Student: The target is a mitochondrial import inner membrane translocase subunit from Pectinidae: MENFNESQIKLLQELEVEMMQDLYQRASGVCLKKCMPPNDKDTELSKSEAVCIDKCIGKYLEIQEVVNKTLTSLQQEENAKVQAVMQGQAPK

The starting minibinder is: NEIKLKKAEVHLAQRFLKMLQKYAATQNLVGSVRERVERMIEETKARIEQLKIEIAELEAELAAAN

A model of the two together, with the target as the first chain:
Amino acid sequence: MENFNESQIKLLQELEVEMMQDLYQRASGVCLKKCMPPNDKDTELSKSEAVCIDKCIGKYLEIQEVVNKTLTSLQQEENAKVQAVMQGQAPK
Amino acid sequence: NEIKLKKAEVHLAQRFLKMLQKYAATQNLVGSVRERVERMIEETKARIEQLKIEIAELEAELAAAN
Repeated sequence: MENFNESQIKLLQELEVEMMQDLYQRASGVCLKKCMPPNDKDTELSKSEAVCIDKCIGKYLEIQEVVNKTLTSLQQEENAKVQAVMQGQAPK
Repeated sequence: NEIKLKKAEVHLAQRFLKMLQKYAATQNLVGSVRERVERMIEETKARIEQLKIEIAELEAELAAAN
């Protein structure tokens, strides 16, 4: 049997996973457009293009990590408030 | 052009794999979420391998055409 805190943590973690997946899909499209000109017929990915792609996607993923940490901190603070209310029936 | 695009997709997938692995290592995941993330990691590894195979096949076809 799961309690309320475990169910809330599960929902938050599911949201974080969905946000990471969605960000990857969207950022991939943006980064390919930005870093890879459409009229290039070369079959080799240049070092400058690879660096551009890596910096572009890395920036988006780092921002997502900050968002995830912030959401976890806010959830932990809200859980502490809920826990205090629920413990109001226990010895003070 | 297609070869180059697939090479770029490998770089993108490798970064996503790194993020998933970090997330799984640094978070205390609920069991069903842990299973989902582990599955996503394996799927991303498989996609990277498939892209590399496709690149090699396309490069071989190009070389044969020349």

All structures and binding effects here are inferred by computation, not measured.

In round one, what do the binder mutations p.Asn1Glu, p.Phe16Leu and p.Leu29Pro do?

Tutor: Predicted affinity is much lower. In the binder's first helix, Phe16 lies against target Gln21 and Tyr24, whereas the smaller leucine keeps only Tyr24. In the loop, Pro29 only grazes target Gln13, and binder Asn28 loses its backbone hydrogen bond to that residue. The starting design remains the template.

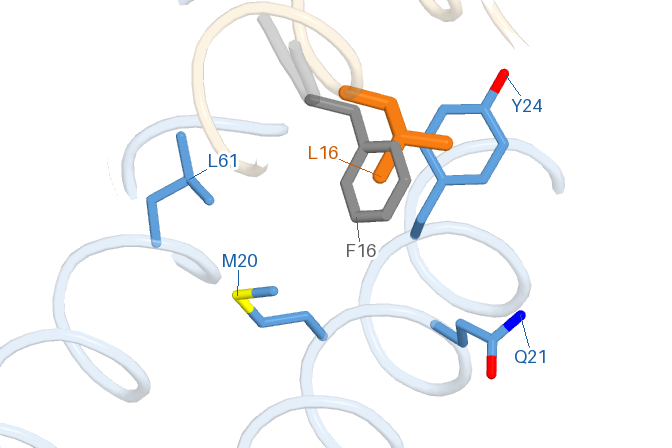
Position 16 in p.Phe16Leu near target Gln21 and Tyr24, with the old side chain gray, the new one orange and target residues blue. In every panel, a dashed line is a polar contact in that particular model; only those that persist from model to model count as bonds in the text.

Student: What about p.Phe16His with p.Val33Tyr?

Tutor: The pair gives much lower predicted affinity. His16 also misses target Gln21. Tyr33, in the second helix, adds a hydrogen bond to the target's Gln13 backbone, but binder Asn28 and Leu29 lose their hold on Gln13, perhaps displaced by the larger ring.

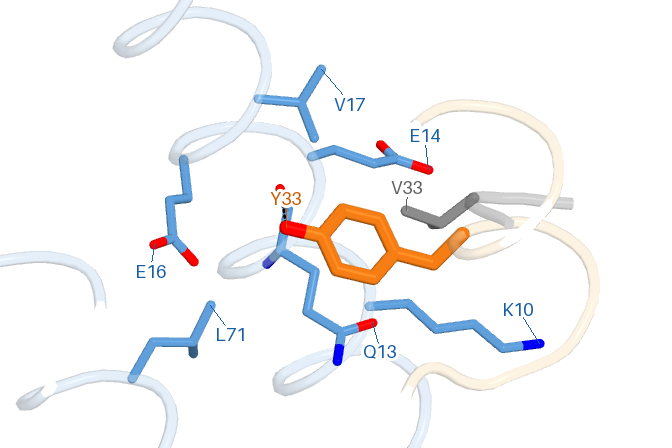
The p.Val33Tyr site with target Gln13 and Val17.

Student: And p.Lys7Leu, p.Tyr23Asn and p.Leu29Tyr?

Tutor: Predicted affinity is lower. Leu7 cannot reproduce lysine's hydrogen bond to target Thr43 or its salt bridge to Glu44. Binder Tyr23 hydrogen-bonds to target Glu16 and covers Val17 and Met20; asparagine gives all that up and touches Asn68 instead. Tyr29 picks up Glu16, apparently without compensating.

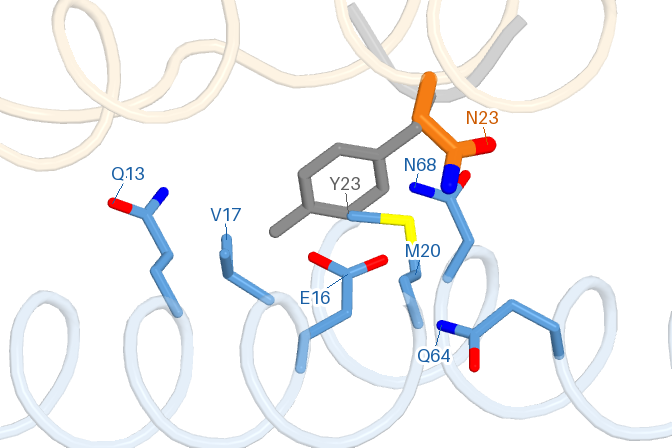
Target Glu16, Val17, Met20 and Asn68 around p.Tyr23Asn.

Student: How do p.Phe16Tyr and p.Tyr23Lys fare together?

Tutor: They leave predicted affinity lower. Lys23 forms a salt bridge with target Glu16 but loses Val17, and Tyr16 meets only target Tyr24. A charge pair may be a poor trade for a ring, though either mutation could be responsible.

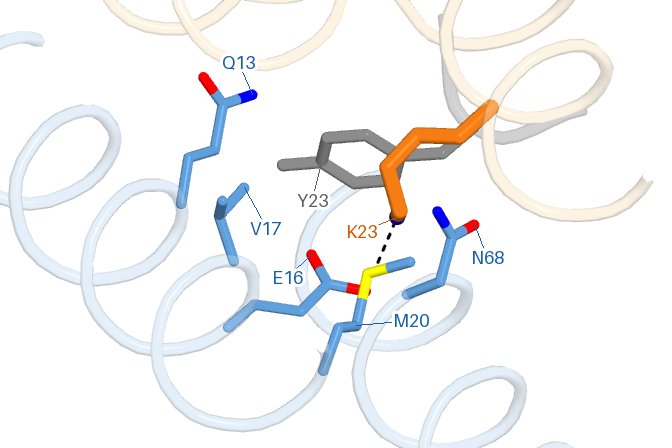
A view of p.Tyr23Lys beside target Glu16, Val17 and Met20.

Student: Next, p.Phe16Gln, p.Ser32Tyr and p.Arg36Phe?

Tutor: Much lower predicted affinity follows. Gln16 hydrogen-bonds to target Gln21, and Tyr32 settles against target Lys10. However, Phe36 cannot make arginine's salt bridge to target Glu18, and the binder's polar links to target Glu16 and Glu65 disappear. The added aromatic bulk seems not to make up for them.

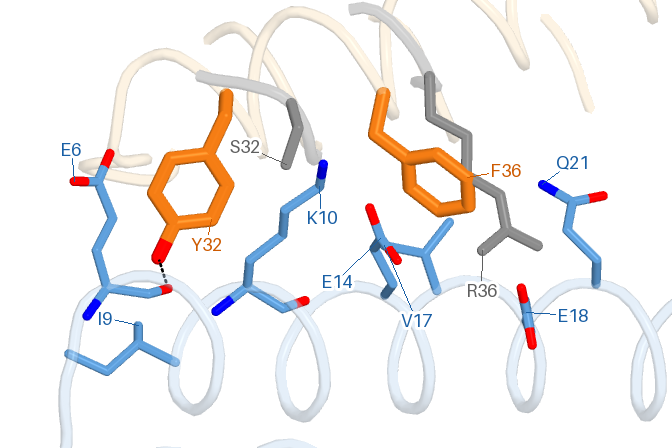
The p.Arg36Phe and p.Ser32Tyr sites with target Lys10, Glu14, Val17 and Glu18.

Student: What happens with p.Lys7Arg, p.Lys22Asn and p.Leu62Gln?

Tutor: Predicted affinity is about the same, so the template stays. Arg7 keeps the hydrogen bond to the target's Thr43 backbone but loses Glu44, Asn22 lets go of target Glu65, and position 62 remains peripheral. Those two salt bridges may contribute little.

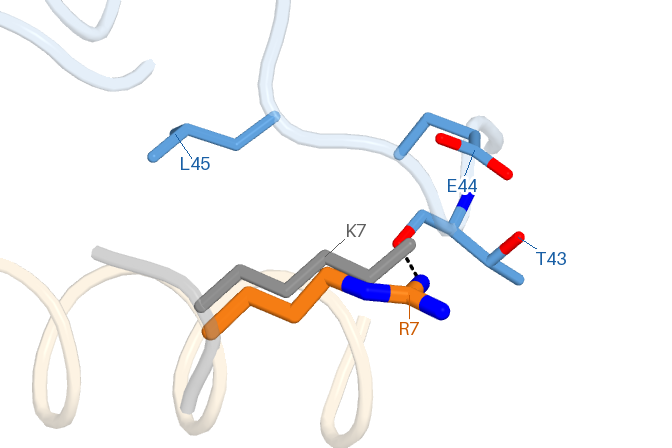
Target Thr43, Glu44 and Leu45 beside p.Lys7Arg.

Student: And p.Phe16Arg with p.Arg36Gly?

Tutor: Here predicted affinity is lower. Arg16 retains target Tyr24 but not Gln21. Gly36 has no side chain to cover target Val17 or pair with Glu18, and glycine may also loosen the binder's second helix.

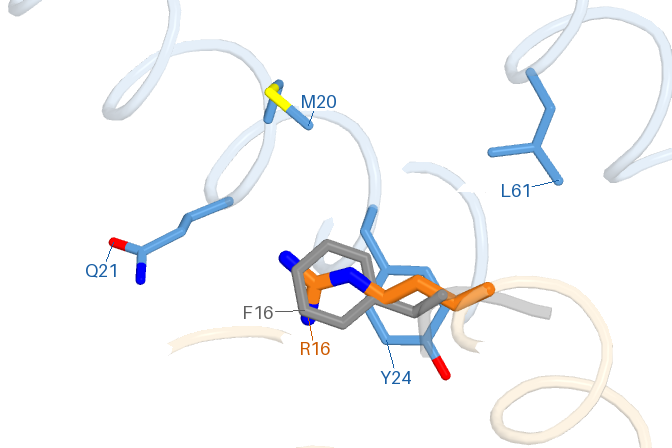
The p.Phe16Arg site facing target Gln21 and Tyr24.

Student: What comes of p.Glu9Met and p.Phe16Tyr?

Tutor: Predicted affinity is higher, and this becomes the template. Tyr16 preserves phenylalanine's contacts with target Gln21 and Tyr24. Glu9 has no stable partner, while Met9 just brushes target Leu32. Removing a charge near that hydrophobic residue might help, but the contacts neither explain the gain nor separate the mutations.

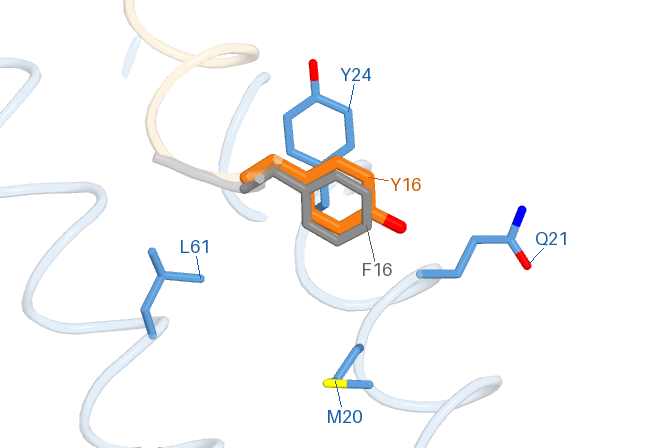
A close view of p.Phe16Tyr with target Met20, Gln21, Tyr24 and Leu61.

Student: What does p.Met19Ala do alone?

Tutor: It gives higher predicted affinity and is carried forward. Met19 touches target Met20 and Leu61; alanine keeps only Leu61. Farther along the first helix, binder Ala8 and His11 gain contact with target Leu45, so the smaller, helix-favoring residue may let that helix sit better.

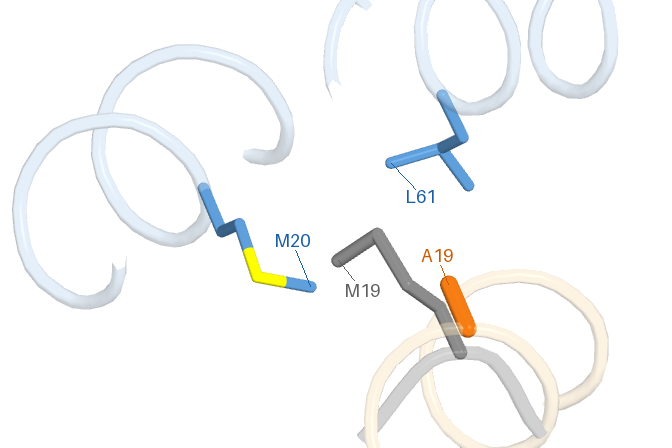
Target Met20 and Leu61 next to p.Met19Ala.

Student: How about p.Leu5His, p.His11Arg and p.Gln27Ser?

Tutor: The result is higher predicted affinity, and all three join the template. His11 touches target Leu45 and hydrogen-bonds to Asp54. Arginine instead lies along target Ala50 and Ile53 and forms a salt bridge with Asp54. His5 keeps leucine's contact with target Leu32, and Ser27 gives up only faint contacts. Arg11 is a plausible contributor, but is never tested alone.

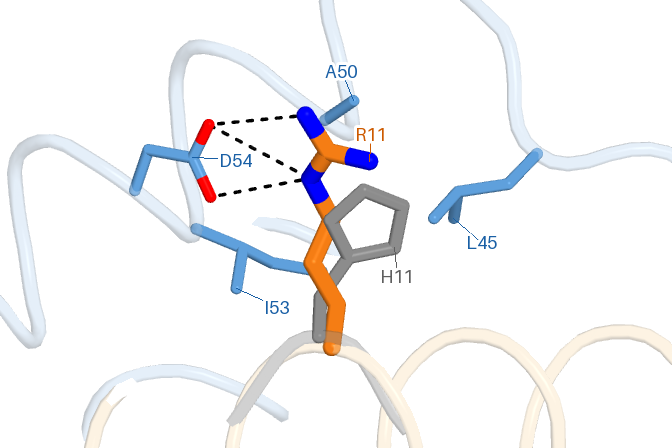
The p.His11Arg site among target Leu45, Ala50, Ile53 and Asp54.

Student: Now p.Asn1Glu, p.Tyr16Ile and p.Tyr23His?

Tutor: Predicted affinity ends up much lower. In this template, Asn1 hydrogen-bonds to the backbone of target Asp40, Lys41 and Asp42. Glutamate loses those bonds and brings negative charge to an acidic loop. Ile16 keeps target Tyr24 and adds Ile57, while His23 still bonds to target Glu16 but misses Val17.

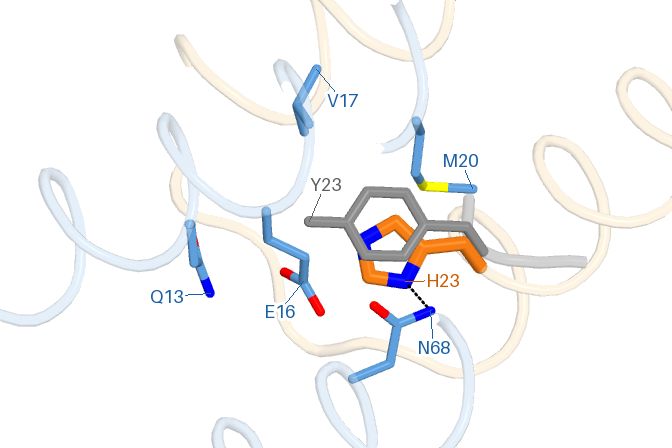
A view of p.Tyr23His with target Glu16, Val17 and Met20.

Student: What about p.Tyr23Ala and p.Leu29Ala?

Tutor: These also bring much lower predicted affinity. Ala23 retains only target Met20, and Ala29 scarcely reaches target Gln13. Trimming both side chains probably leaves this end of the interface poorly filled.

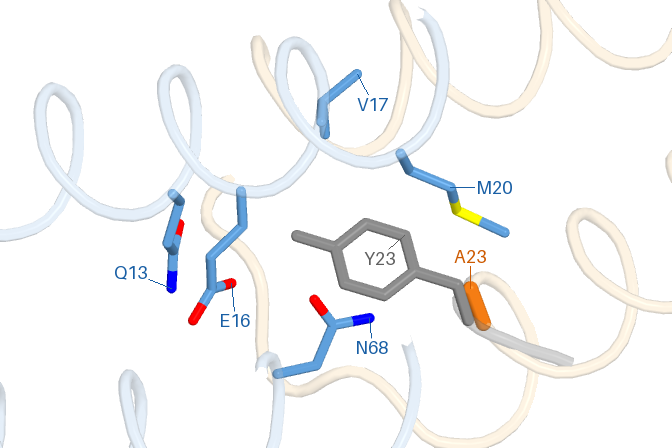
Target Gln13, Glu16, Val17 and Met20 around p.Tyr23Ala.

Student: And p.Arg15His with p.Val30Gln?

Tutor: Predicted affinity is essentially unchanged, and the template stands. His15 replaces the salt bridge to target Asp54 with a hydrogen bond and still touches Ile57. Like valine, Gln30 rests on target Lys10 and bonds to Gln13 through its backbone. Both appear to preserve the existing roles.

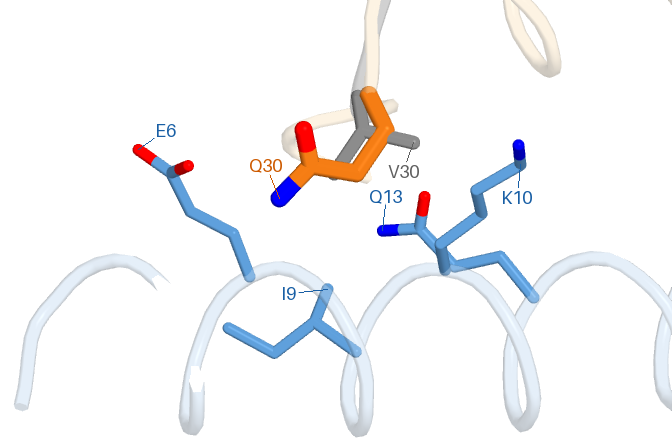
The p.Val30Gln site beside target Lys10 and Gln13.

Student: What does p.Val30Asp do by itself?

Tutor: Predicted affinity comes out lower. Asp30 keeps the same links to target Lys10 and Gln13, so its contacts do not explain this. Since neutral glutamine seems tolerated, the cost may lie in partly burying a negative charge.

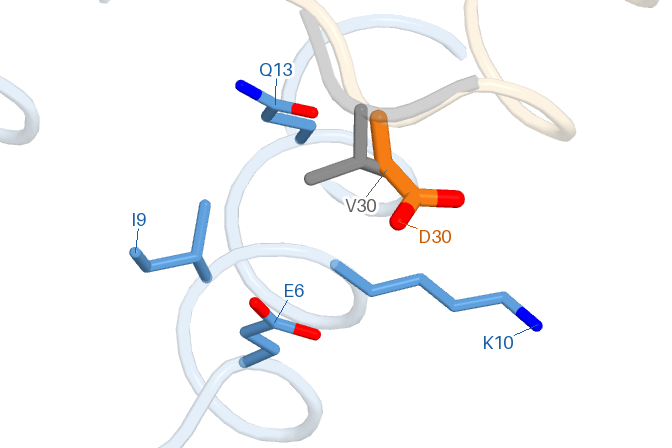
Target Glu6, Ile9, Lys10 and Gln13 near p.Val30Asp.

Student: How do p.Tyr23Arg and p.Met40Gln fare?

Tutor: Together they make predicted affinity much lower. Arg23 forms a salt bridge with target Glu16, and Gln40 hydrogen-bonds to target Gln21, but both lose target Val17. Polar links seem a weak substitute for covering that hydrophobic side chain.

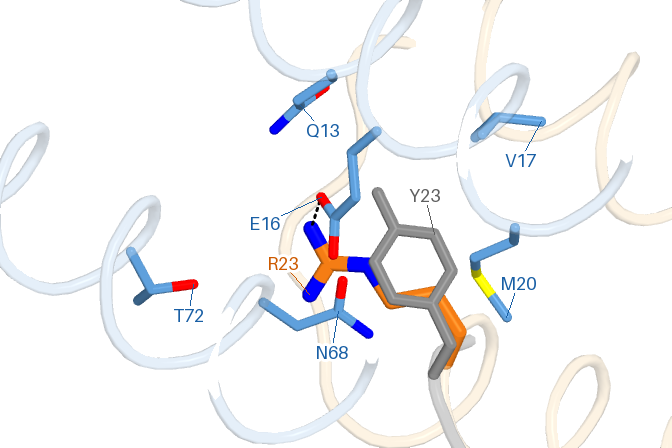
A view of p.Tyr23Arg with target Glu16, Val17 and Met20.

Student: And p.Lys4Leu, p.Ala8Asp and p.Arg15Gln?

Tutor: Lower predicted affinity results. Leu4 forfeits lysine's salt bridges to target Asp40 and Glu49, Asp8 puts a negative charge beside that same Glu49, and Gln15 loses target Asp54. All three make the first helix less positive, which probably suits this acidic surface poorly.

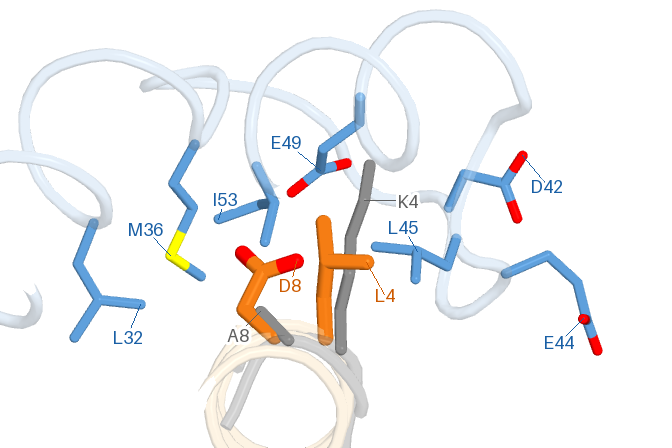
The p.Lys4Leu and p.Ala8Asp sites with target Leu32, Met36, Leu45 and Glu49.

Student: What about p.Tyr23Ile alone?

Tutor: Predicted affinity is much lower. Isoleucine keeps target Met20 but loses Val17 and the hydrogen bond to Glu16. Hydrophobicity alone seems insufficient: tyrosine offers both a broad ring and a hydroxyl, and no replacement tried at this position reaches target Val17.

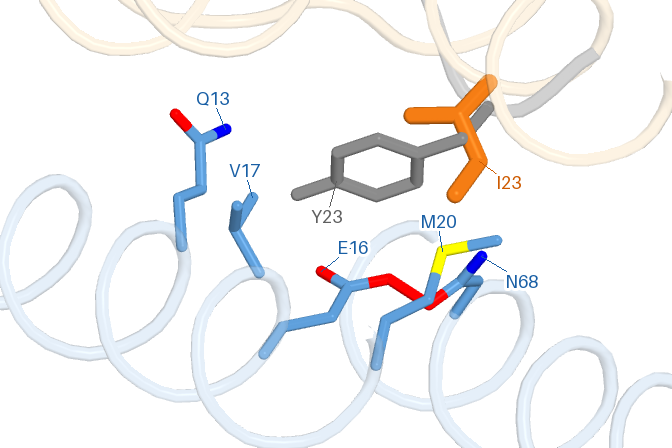
Target Glu16, Val17 and Met20 beside p.Tyr23Ile.

Student: Which design is best overall?

Tutor: The template from round ten, carrying p.Leu5His, p.Glu9Met, p.His11Arg, p.Phe16Tyr, p.Met19Ala and p.Gln27Ser. Its predicted affinity is much higher than the starting design's, and its interface is modelled with confidence.

Its sequence is: NEIKHKKAMVRLAQRYLKALQKYAATSNLVGSVRERVERMIEETKARIEQLKIEIAELEAELAAAN

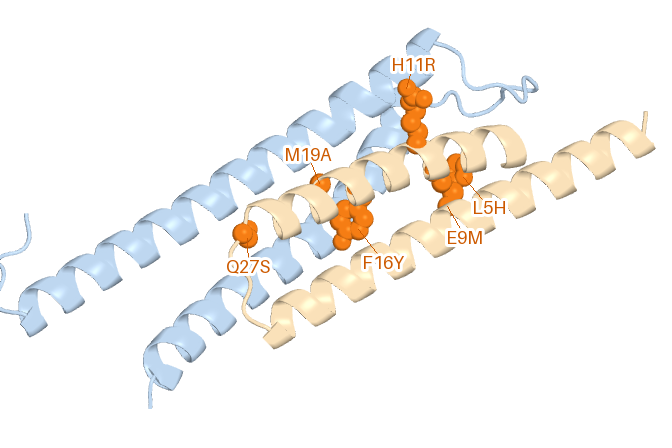
The whole final complex, with the target pale blue, the binder pale orange and side chains that differ from the start as orange spheres.

Student: So what does this target want from a binder?

Tutor: The predictions most clearly favor tyrosine at binder position 23, covering target Val17 and Met20 while bonding to Glu16. They also favor a small residue at 19 and, less certainly, tyrosine or phenylalanine at 16 against target Tyr24. Binder Leu12, never varied, sits against target Leu32, Ile53 and Ile57.

Toward the target's acidic residues, the favored design presents Lys4 to Asp40 and Glu49, Arg11 and Arg15 to Asp54, and Arg36 to Glu18, though histidine seems acceptable at 15. Binder Asn1 bonds to the target's loop backbone, Leu29 rests on target Gln13, and Met40 helps cover target Val17. Most of these preferences rest on combined mutations or contacts alone, so they are tentative.

The predictions argue against replacing binder Tyr23, placing aspartate at 30 and, more tentatively, adding acidic residues at 1 or 8 or uncovering target Val17 in exchange for polar contacts.